# A nanobody against a Sphingomonas DUF6538 protein

The surface covered by the starting nanobody had two main parts. A proline and a phenylalanine at the end of one helix led into a loop bearing an aspartate, and beside them ran an alanine-rich helical face flanked by basic side chains. This surface belonged to a DUF6538 domain-containing protein from Sphingomonas, and the sequence used may be just one domain of it. None of these binders was made or assayed, so every structure and binding effect is a prediction.

Target: MATPFKDPRTGIFYFRRVVPAALRPFFDGASSEYKRTLKTRDPDEARQRYHPHAVIYEQKLAAARRAFQLATPLGTCDGRRFSRRTIG

Starting nanobody: QVQLQESGGGLVQAGSSLRLACAATGSIFSILNIGWYRQAPGKQRGMVAIIHSDGSTHYADSVKGRFTISRDNAKNTVYLQMNSLKPEDTATYYCHAFPSVDYAGEYEGANYWGQGTQVTVSS

The predicted pose of the binder on its target:
Amino acid sequence: MATPFKDPRTGIFYFRRVVPAALRPFFDGASSEYKRTLKTRDPDEARQRYHPHAVIYEQKLAAARRAFQLATPLGTCDGRRFSRRTIG
Amino acid sequence: QVQLQESGGGLVQAGSSLRLACAATGSIFSILNIGWYRQAPGKQRGMVAIIHSDGSTHYADSVKGRFTISRDNAKNTVYLQMNSLKPEDTATYYCHAFPSVDYAGEYEGANYWGQGTQVTVSS
Repeated sequence: MATPFKDPRTGIFYFRRVVPAALRPFFDGASSEYKRTLKTRDPDEARQRYHPHAVIYEQKLAAARRAFQLATPLGTCDGRRFSRRTIG
Repeated sequence: QVQLQESGGGLVQAGSSLRLACAATGSIFSILNIGWYRQAPGKQRGMVAIIHSDGSTHYADSVKGRFTISRDNAKNTVYLQMNSLKPEDTATYYCHAFPSVDYAGEYEGANYWGQGTQVTVSS
């Protein structure tokens, strides 16, 4: 159950997620959070605008997870044959 | 298609500095996140530093304050400046590139590795 975050100073709602620590090097940006304005002070509009942001976030997170998996293959010291690691 | 070529490795004494370069071919350098990984004999390959297409950076704790990653978009090159080198930094250093999450749909599964450059730090 995820709800929009309201900035108490401006009343503007945001989509906000904490990026998993293991994936942060593969998720663009300097912050441990993915945060995007919903550009509204209306709670009903905020809930409606939240869902598209969640879809986009999950797509980006999946891309970061794939990059993480491909970056840590099992292999030899000469780097020849690899298998992917499961994300932990 | 992207190809990565590392350079700058060598044998140095502890306390010395060394700068690695990773030159990338191809037209998509500007959307790549590029990083350095290292692997010593008998150890797993580990992340050293990554620089994102937007310039933001991440470092492994073991190198923070000693290593600096930077990018030169005009030369399609990423650098790793390694200061205060220790024998524990001895490894093969690999350049790695993957697309920004903003472009993952267009370049799904893209993953590029260099051949590696040896860094040996003697005590």

Numbering runs sequentially along each chain, with no antibody scheme applied. The nanobody's CDR2 lay along the target's P25 to A30, its CDR3 reached from F26 and D28 across to the helical face, and framework residues covered P25 and A71. In each round a script mutated the incumbent, the best design so far, and the variant was compared with it.

## CDR2 and CDR3 around the target's P25 and F26

Round 1 introduced F98R in CDR3, and predicted affinity was much lower. The binder's F98 had rested against the target's F26 and A67, whereas the arginine variant could not be placed reliably. A charged group was probably a poor fit between an aromatic ring and a methyl group. The starting design remained the incumbent.

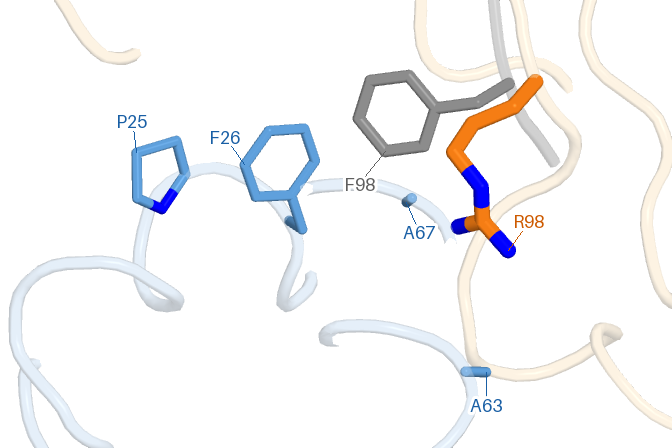
F98R beside the target's P25, F26, A63 and A67, with the old side chain in gray, the new one in orange and target residues in blue. Dashes in these pictures mark polar contacts in a single prediction; the text counts only contacts that most of the models share.

Round 2 tried H52R in CDR2, which ranked lower. The histidine had hydrogen-bonded to the backbone of the target's P25 while leaning on D28. Arginine might seem a natural partner for that aspartate, but no convincing complex emerged. Its reach may have been too long for a backbone so close by.

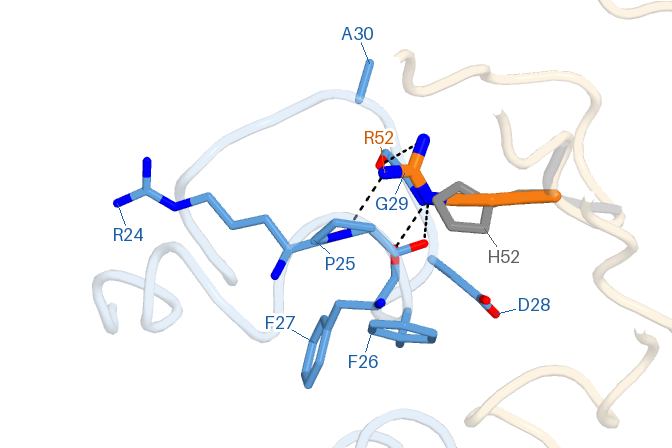
H52R with the target's R24 to A30.

I50M, in round 3, was predicted to be very harmful. This CDR2 isoleucine had packed against the target's P25 and F26, and with methionine the binding mode became uncertain. Both side chains are hydrophobic, so the compact, branched shape of isoleucine may have been what mattered.

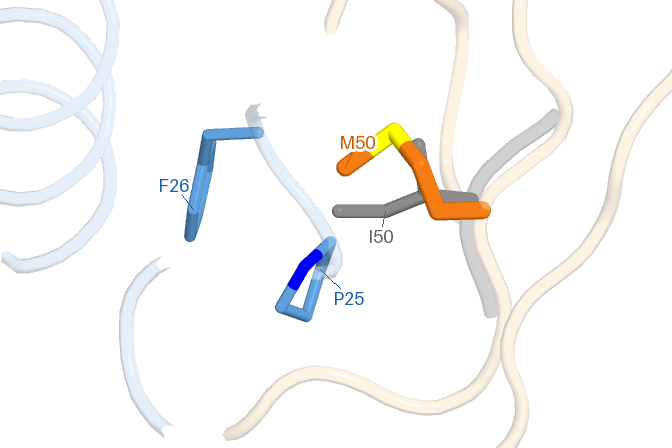
I50M next to the target's P25 and F26.

Round 4 combined N33Y in CDR1 with H52W, and the variant was predicted to bind far more weakly. The binder's N33 had hydrogen-bonded to the target's D28, and H52 to the backbone nearby. Two larger rings could have crowded this polar spot, though without a trustworthy model neither could be singled out.

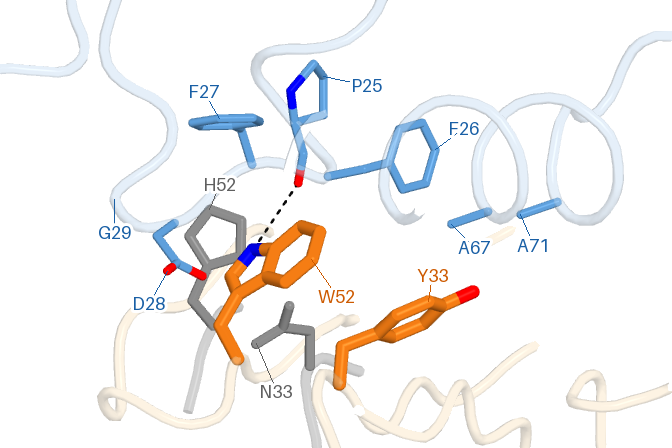
N33Y and H52W near the target's P25 to G29, A67 and A71.

With F98L in round 5, predicted affinity was again much lower. Leucine kept the position nonpolar, yet the complex had no well-defined arrangement. The original contact with the target's F26 and A67 seemed to depend on more than hydrophobicity, perhaps on the flat face of the ring.

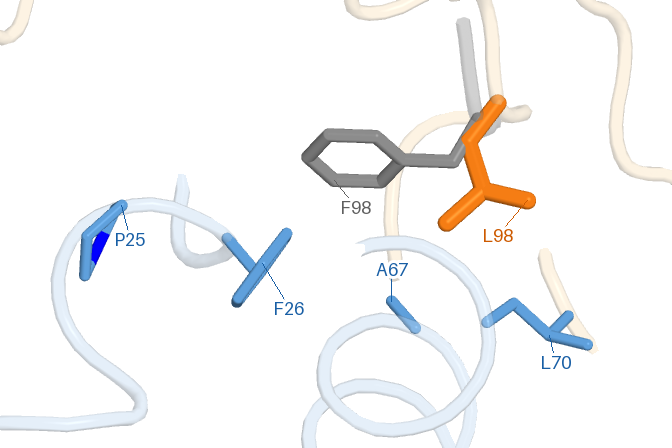
F98L among the target's P25, F26, A67 and L70.

Round 6 paired D54E with F98L and ranked far lower. The binder's D54, in CDR2, had only grazed the target's D28 and G29, and glutamate kept its charge. The variant's placement was unresolved. Since F98L alone had already been very costly, the result said little about position 54, except that lengthening the acid offered no rescue.

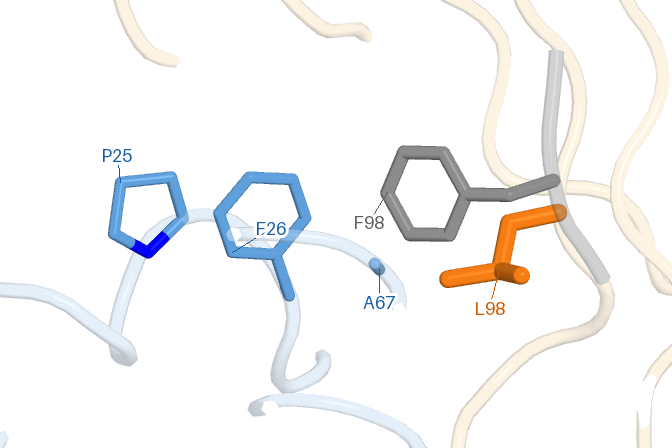
F98L from the double mutant, with the target's P25, F26 and A67.

## The R66 edge and the target's exposed backbone

Round 7 made E108I in CDR3, which was predicted to be harmful. The glutamate had lain against the target's R66 and formed a salt bridge with it. Isoleucine cannot pair with a charge, and the variant did not dock convincingly. Losing the bridge may have contributed, as may putting a branched hydrophobic residue in this loop.

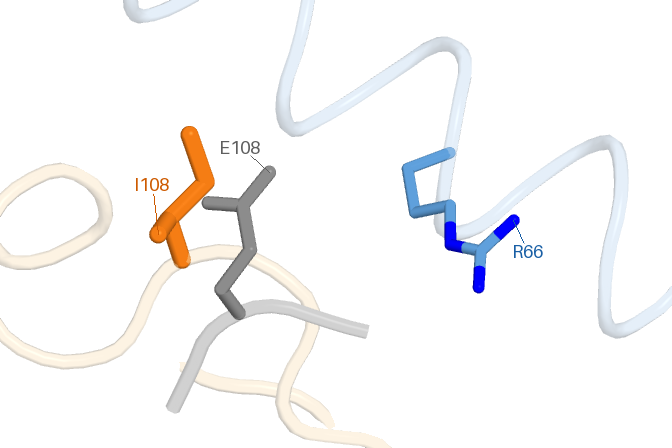
E108I beside the target's R66.

F98W ranked lower in round 8, though by less than the arginine or leucine had. Tryptophan retained an aromatic face that could have met the target's F26, which might explain the smaller penalty. The model was too uncertain to show this, or whether the larger ring fitted beside A67.

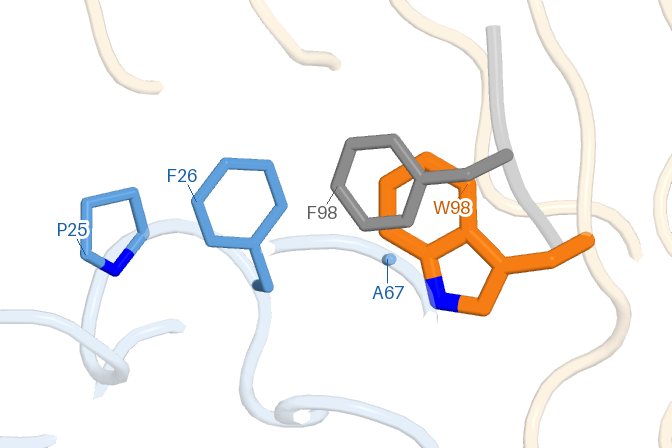
F98W with the target's P25, F26 and A67.

Round 9 brought H52L and E108V together, and predicted affinity was far lower. Neither new side chain could hydrogen-bond, so the binder gave up the groups that had engaged the target's P25 backbone and R66. No dependable structure resulted, and the loss could not be divided between the two mutations.

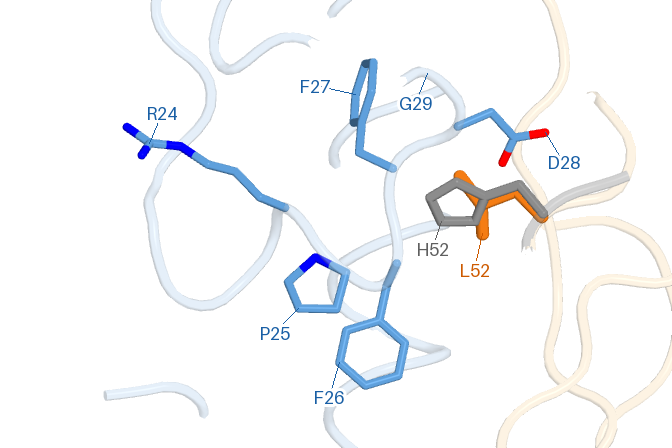
H52L, with the variant laid onto the earlier design's pose, beside the target's R24 to G29.

H52N, in round 10, was predicted to bind much more weakly. Asparagine can donate a hydrogen bond as histidine does, but the variant found no clear seat on the target. Polarity alone was evidently insufficient, and the short side chain may have held its amide too far from the backbone of the target's P25.

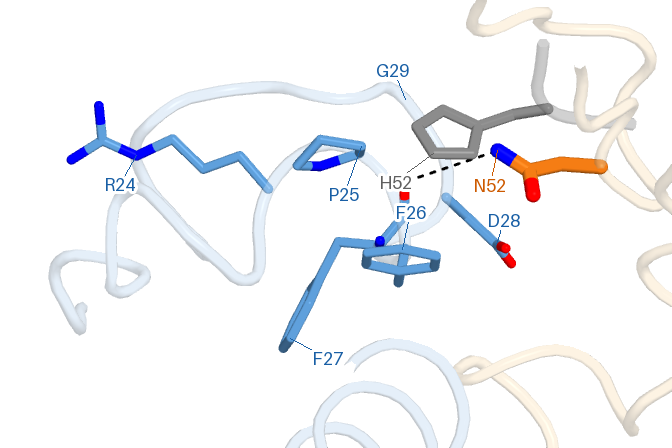
H52N facing the target's R24 to G29.

Round 11 put H52Y at the same position, and it ranked far lower. Tyrosine carries its donor at the tip of a long, rigid ring, where it would probably overshoot the backbone that histidine had reached. The binding geometry was again undetermined, and the starting design was still the incumbent.

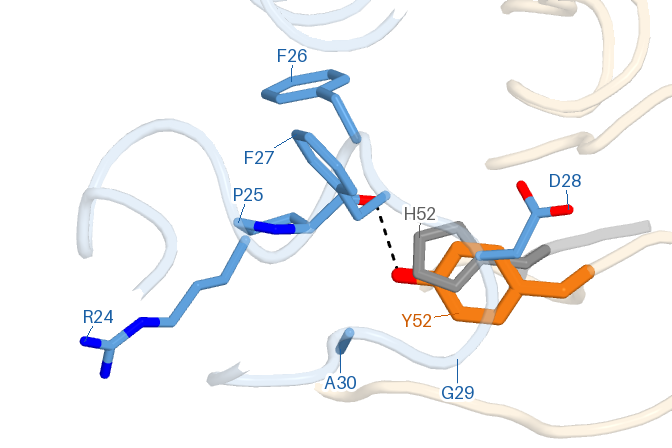
H52Y alongside the target's R24 to A30.

## Around the target's D28 and the helical face

Round 12 introduced S53R in CDR2, and predicted affinity was higher. Like the serine before it, the arginine only brushed the target's D28. The nanobody shifted on the target, and its E108 came away from R66, so that contact was apparently dispensable in this arrangement. A positive charge near the aspartate may have helped at a distance, but the contacts did not explain the gain. The S53R variant became the incumbent.

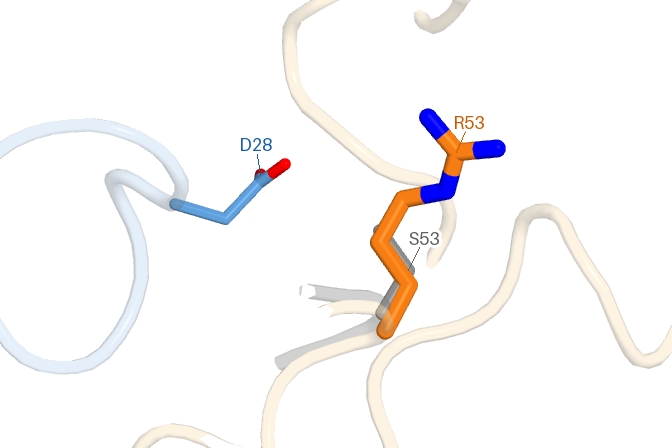
S53R near the target's D28.

Round 13 added F98G and E108R to the new incumbent, and the pair was predicted to be harmful. Glycine gave up the packing on the target's F26 and A67, while position 108 had no persistent contact before or after. The binder moved, and its N33, S100 and V101 lost their hydrogen bonds to the target's D28. Its H52 now touched F27 and its P99 touched R66, but its D54 came close to the like charge of D28. The missing ring was a plausible cause, although the mutations were not tried separately.

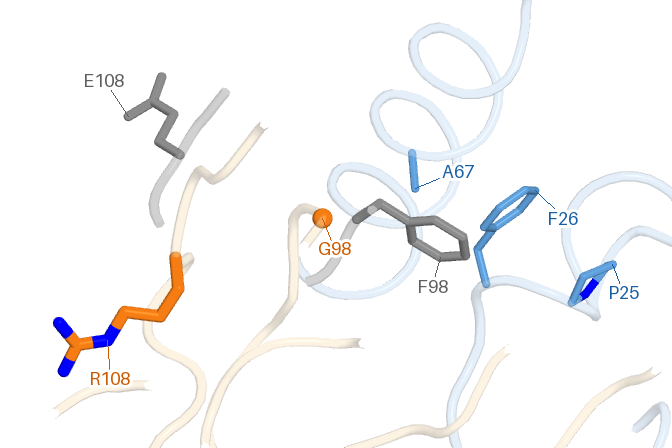
F98G and E108R, with the target's P25, F26 and A67.

S100Y in CDR3 ranked far lower in round 14. The serine had hydrogen-bonded to the target's D28, and the tyrosine variant could not be positioned with confidence. Both have a hydroxyl, but tyrosine holds it much farther from the main chain, suggesting that this close approach called for a small residue.

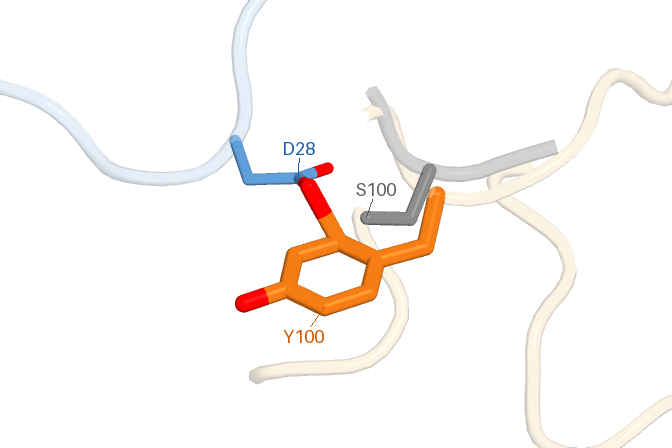
S100Y next to the target's D28.

In round 15, F98E was predicted to bind far more weakly. It exchanged the ring that had met the target's F26 and A67 for a carboxylate, and no credible complex was obtained. Charges of both signs had now ranked far lower here, consistent with the cost of shielding a charge from water against nonpolar neighbours.

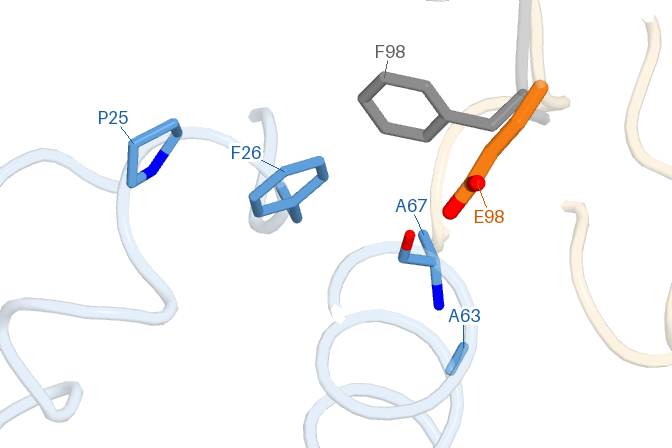
F98E, with the variant laid onto the earlier design's pose, near the target's P25, F26, A63 and A67.

Round 16 combined H96W and S100K, both in CDR3, and predicted affinity was much lower. The binder's H96 had packed on the target's A71, and its S100 had bonded to D28. Lysine could in principle pair with that aspartate, but the model settled on no firm arrangement. Both replacements were larger than the originals, and either could have held the surfaces apart.

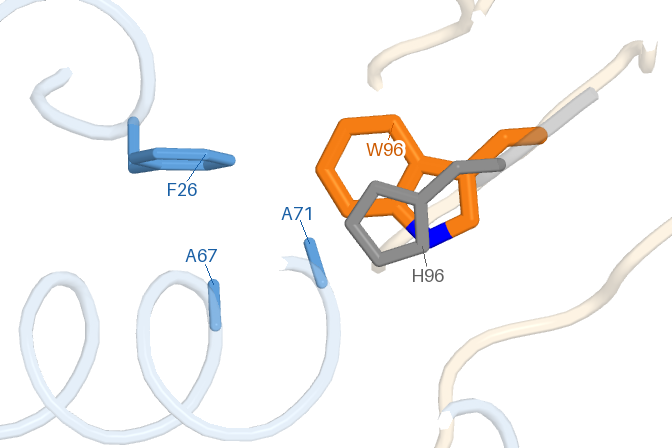
H96W from the double mutant, with the target's F26, A67 and A71.

## CDR2 along the target's R24 to A30

H52F was predicted to be very harmful in round 17. Phenylalanine kept a ring that might lean on the target's D28, but it had no donor for the backbone of P25, and the variant's orientation remained ambiguous. As with tyrosine, aromatic character did not seem to substitute for a well-placed hydrogen bond.

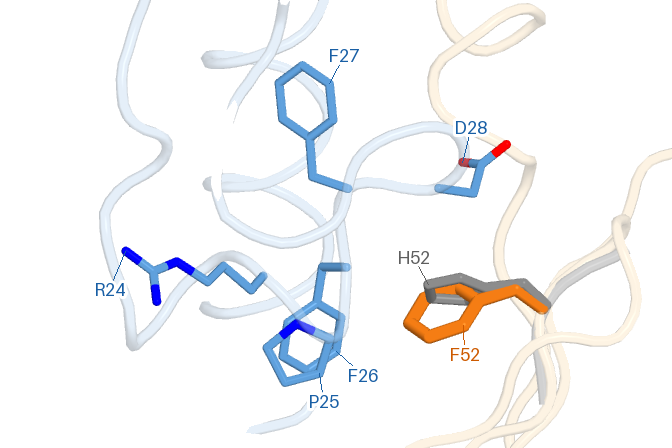
H52F, with the variant laid onto the earlier design's pose, against the target's R24 to D28.

Round 18 made H52Q and H58F in CDR2, and the variant was predicted to bind more tightly. The binder's Q52 kept the bond to the target's P25 backbone and the packing on D28, and it added hydrogen bonds to the backbone of F27 and G29. Glutamine is longer than asparagine and more flexible than a ring, which may have let its amide reach along the loop. At position 58, histidine had packed on the target's R24 and P25, and phenylalanine extended that to A30.

The nanobody also shifted, bringing its framework Y37 onto the target's T72, Q44 onto L74 and R45 into a hydrogen bond with the backbone of L70. In exchange, the binder's N33 lost its bond to D28, I50 left F26 and F98 left A67. Neither mutation was tried alone, so the gain belonged to the pair, and both were kept.

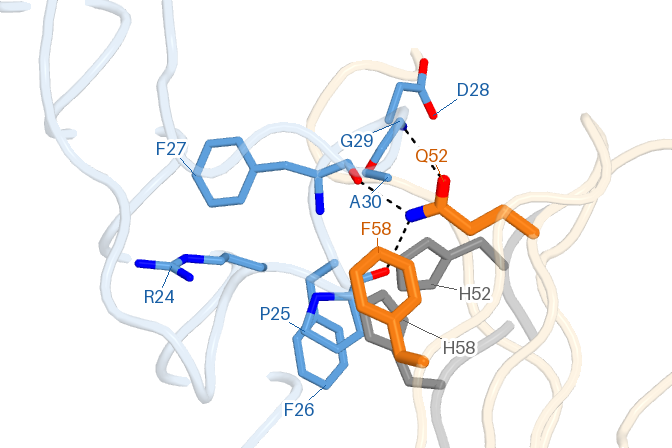
H52Q and H58F along the target's R24 to A30.

## The assembled interface

The best design carried H52Q, S53R and H58F. It ranked far higher than the starting nanobody, although its predicted interface was only moderately confident.

Final nanobody: QVQLQESGGGLVQAGSSLRLACAATGSIFSILNIGWYRQAPGKQRGMVAIIQRDGSTFYADSVKGRFTISRDNAKNTVYLQMNSLKPEDTATYYCHAFPSVDYAGEYEGANYWGQGTQVTVSS

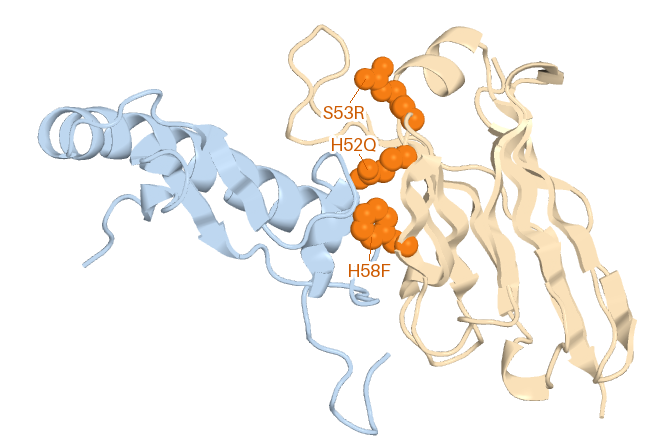
The whole final complex, with the target in pale blue, the binder in pale orange and the side chains that differ from the start as orange spheres.

## What this target wants

The predictions favored nonpolar side chains of particular shapes over the target's P25 and F26. Phenylalanine at binder position 98 outranked every replacement, and isoleucine at 50 outranked methionine. The target's loop favored accurately placed polar groups: glutamine at 52 to meet its backbone, in combination with phenylalanine at 58, and a small serine at 100 for D28. Arginine at 53 was favored for reasons the contacts left open.

Other binder residues supported the modelled interface without being mutated. V101 packed on the target's F26, F27 and helical face, and D102 formed salt bridges with R36 and K60 despite lying near the like charge of D28. The framework's Y37, Q44, R45 and W113 covered the target's L70 to L74.

The predictions argued against charge or a change of shape at binder position 98, against bulky, nonpolar or overly short replacements at 52, and against large residues at 100. Arginine at 52 and lysine at 100, the latter tried only with H96W, both gave lower-ranked designs, so a positive charge near the target's D28 was not enough by itself.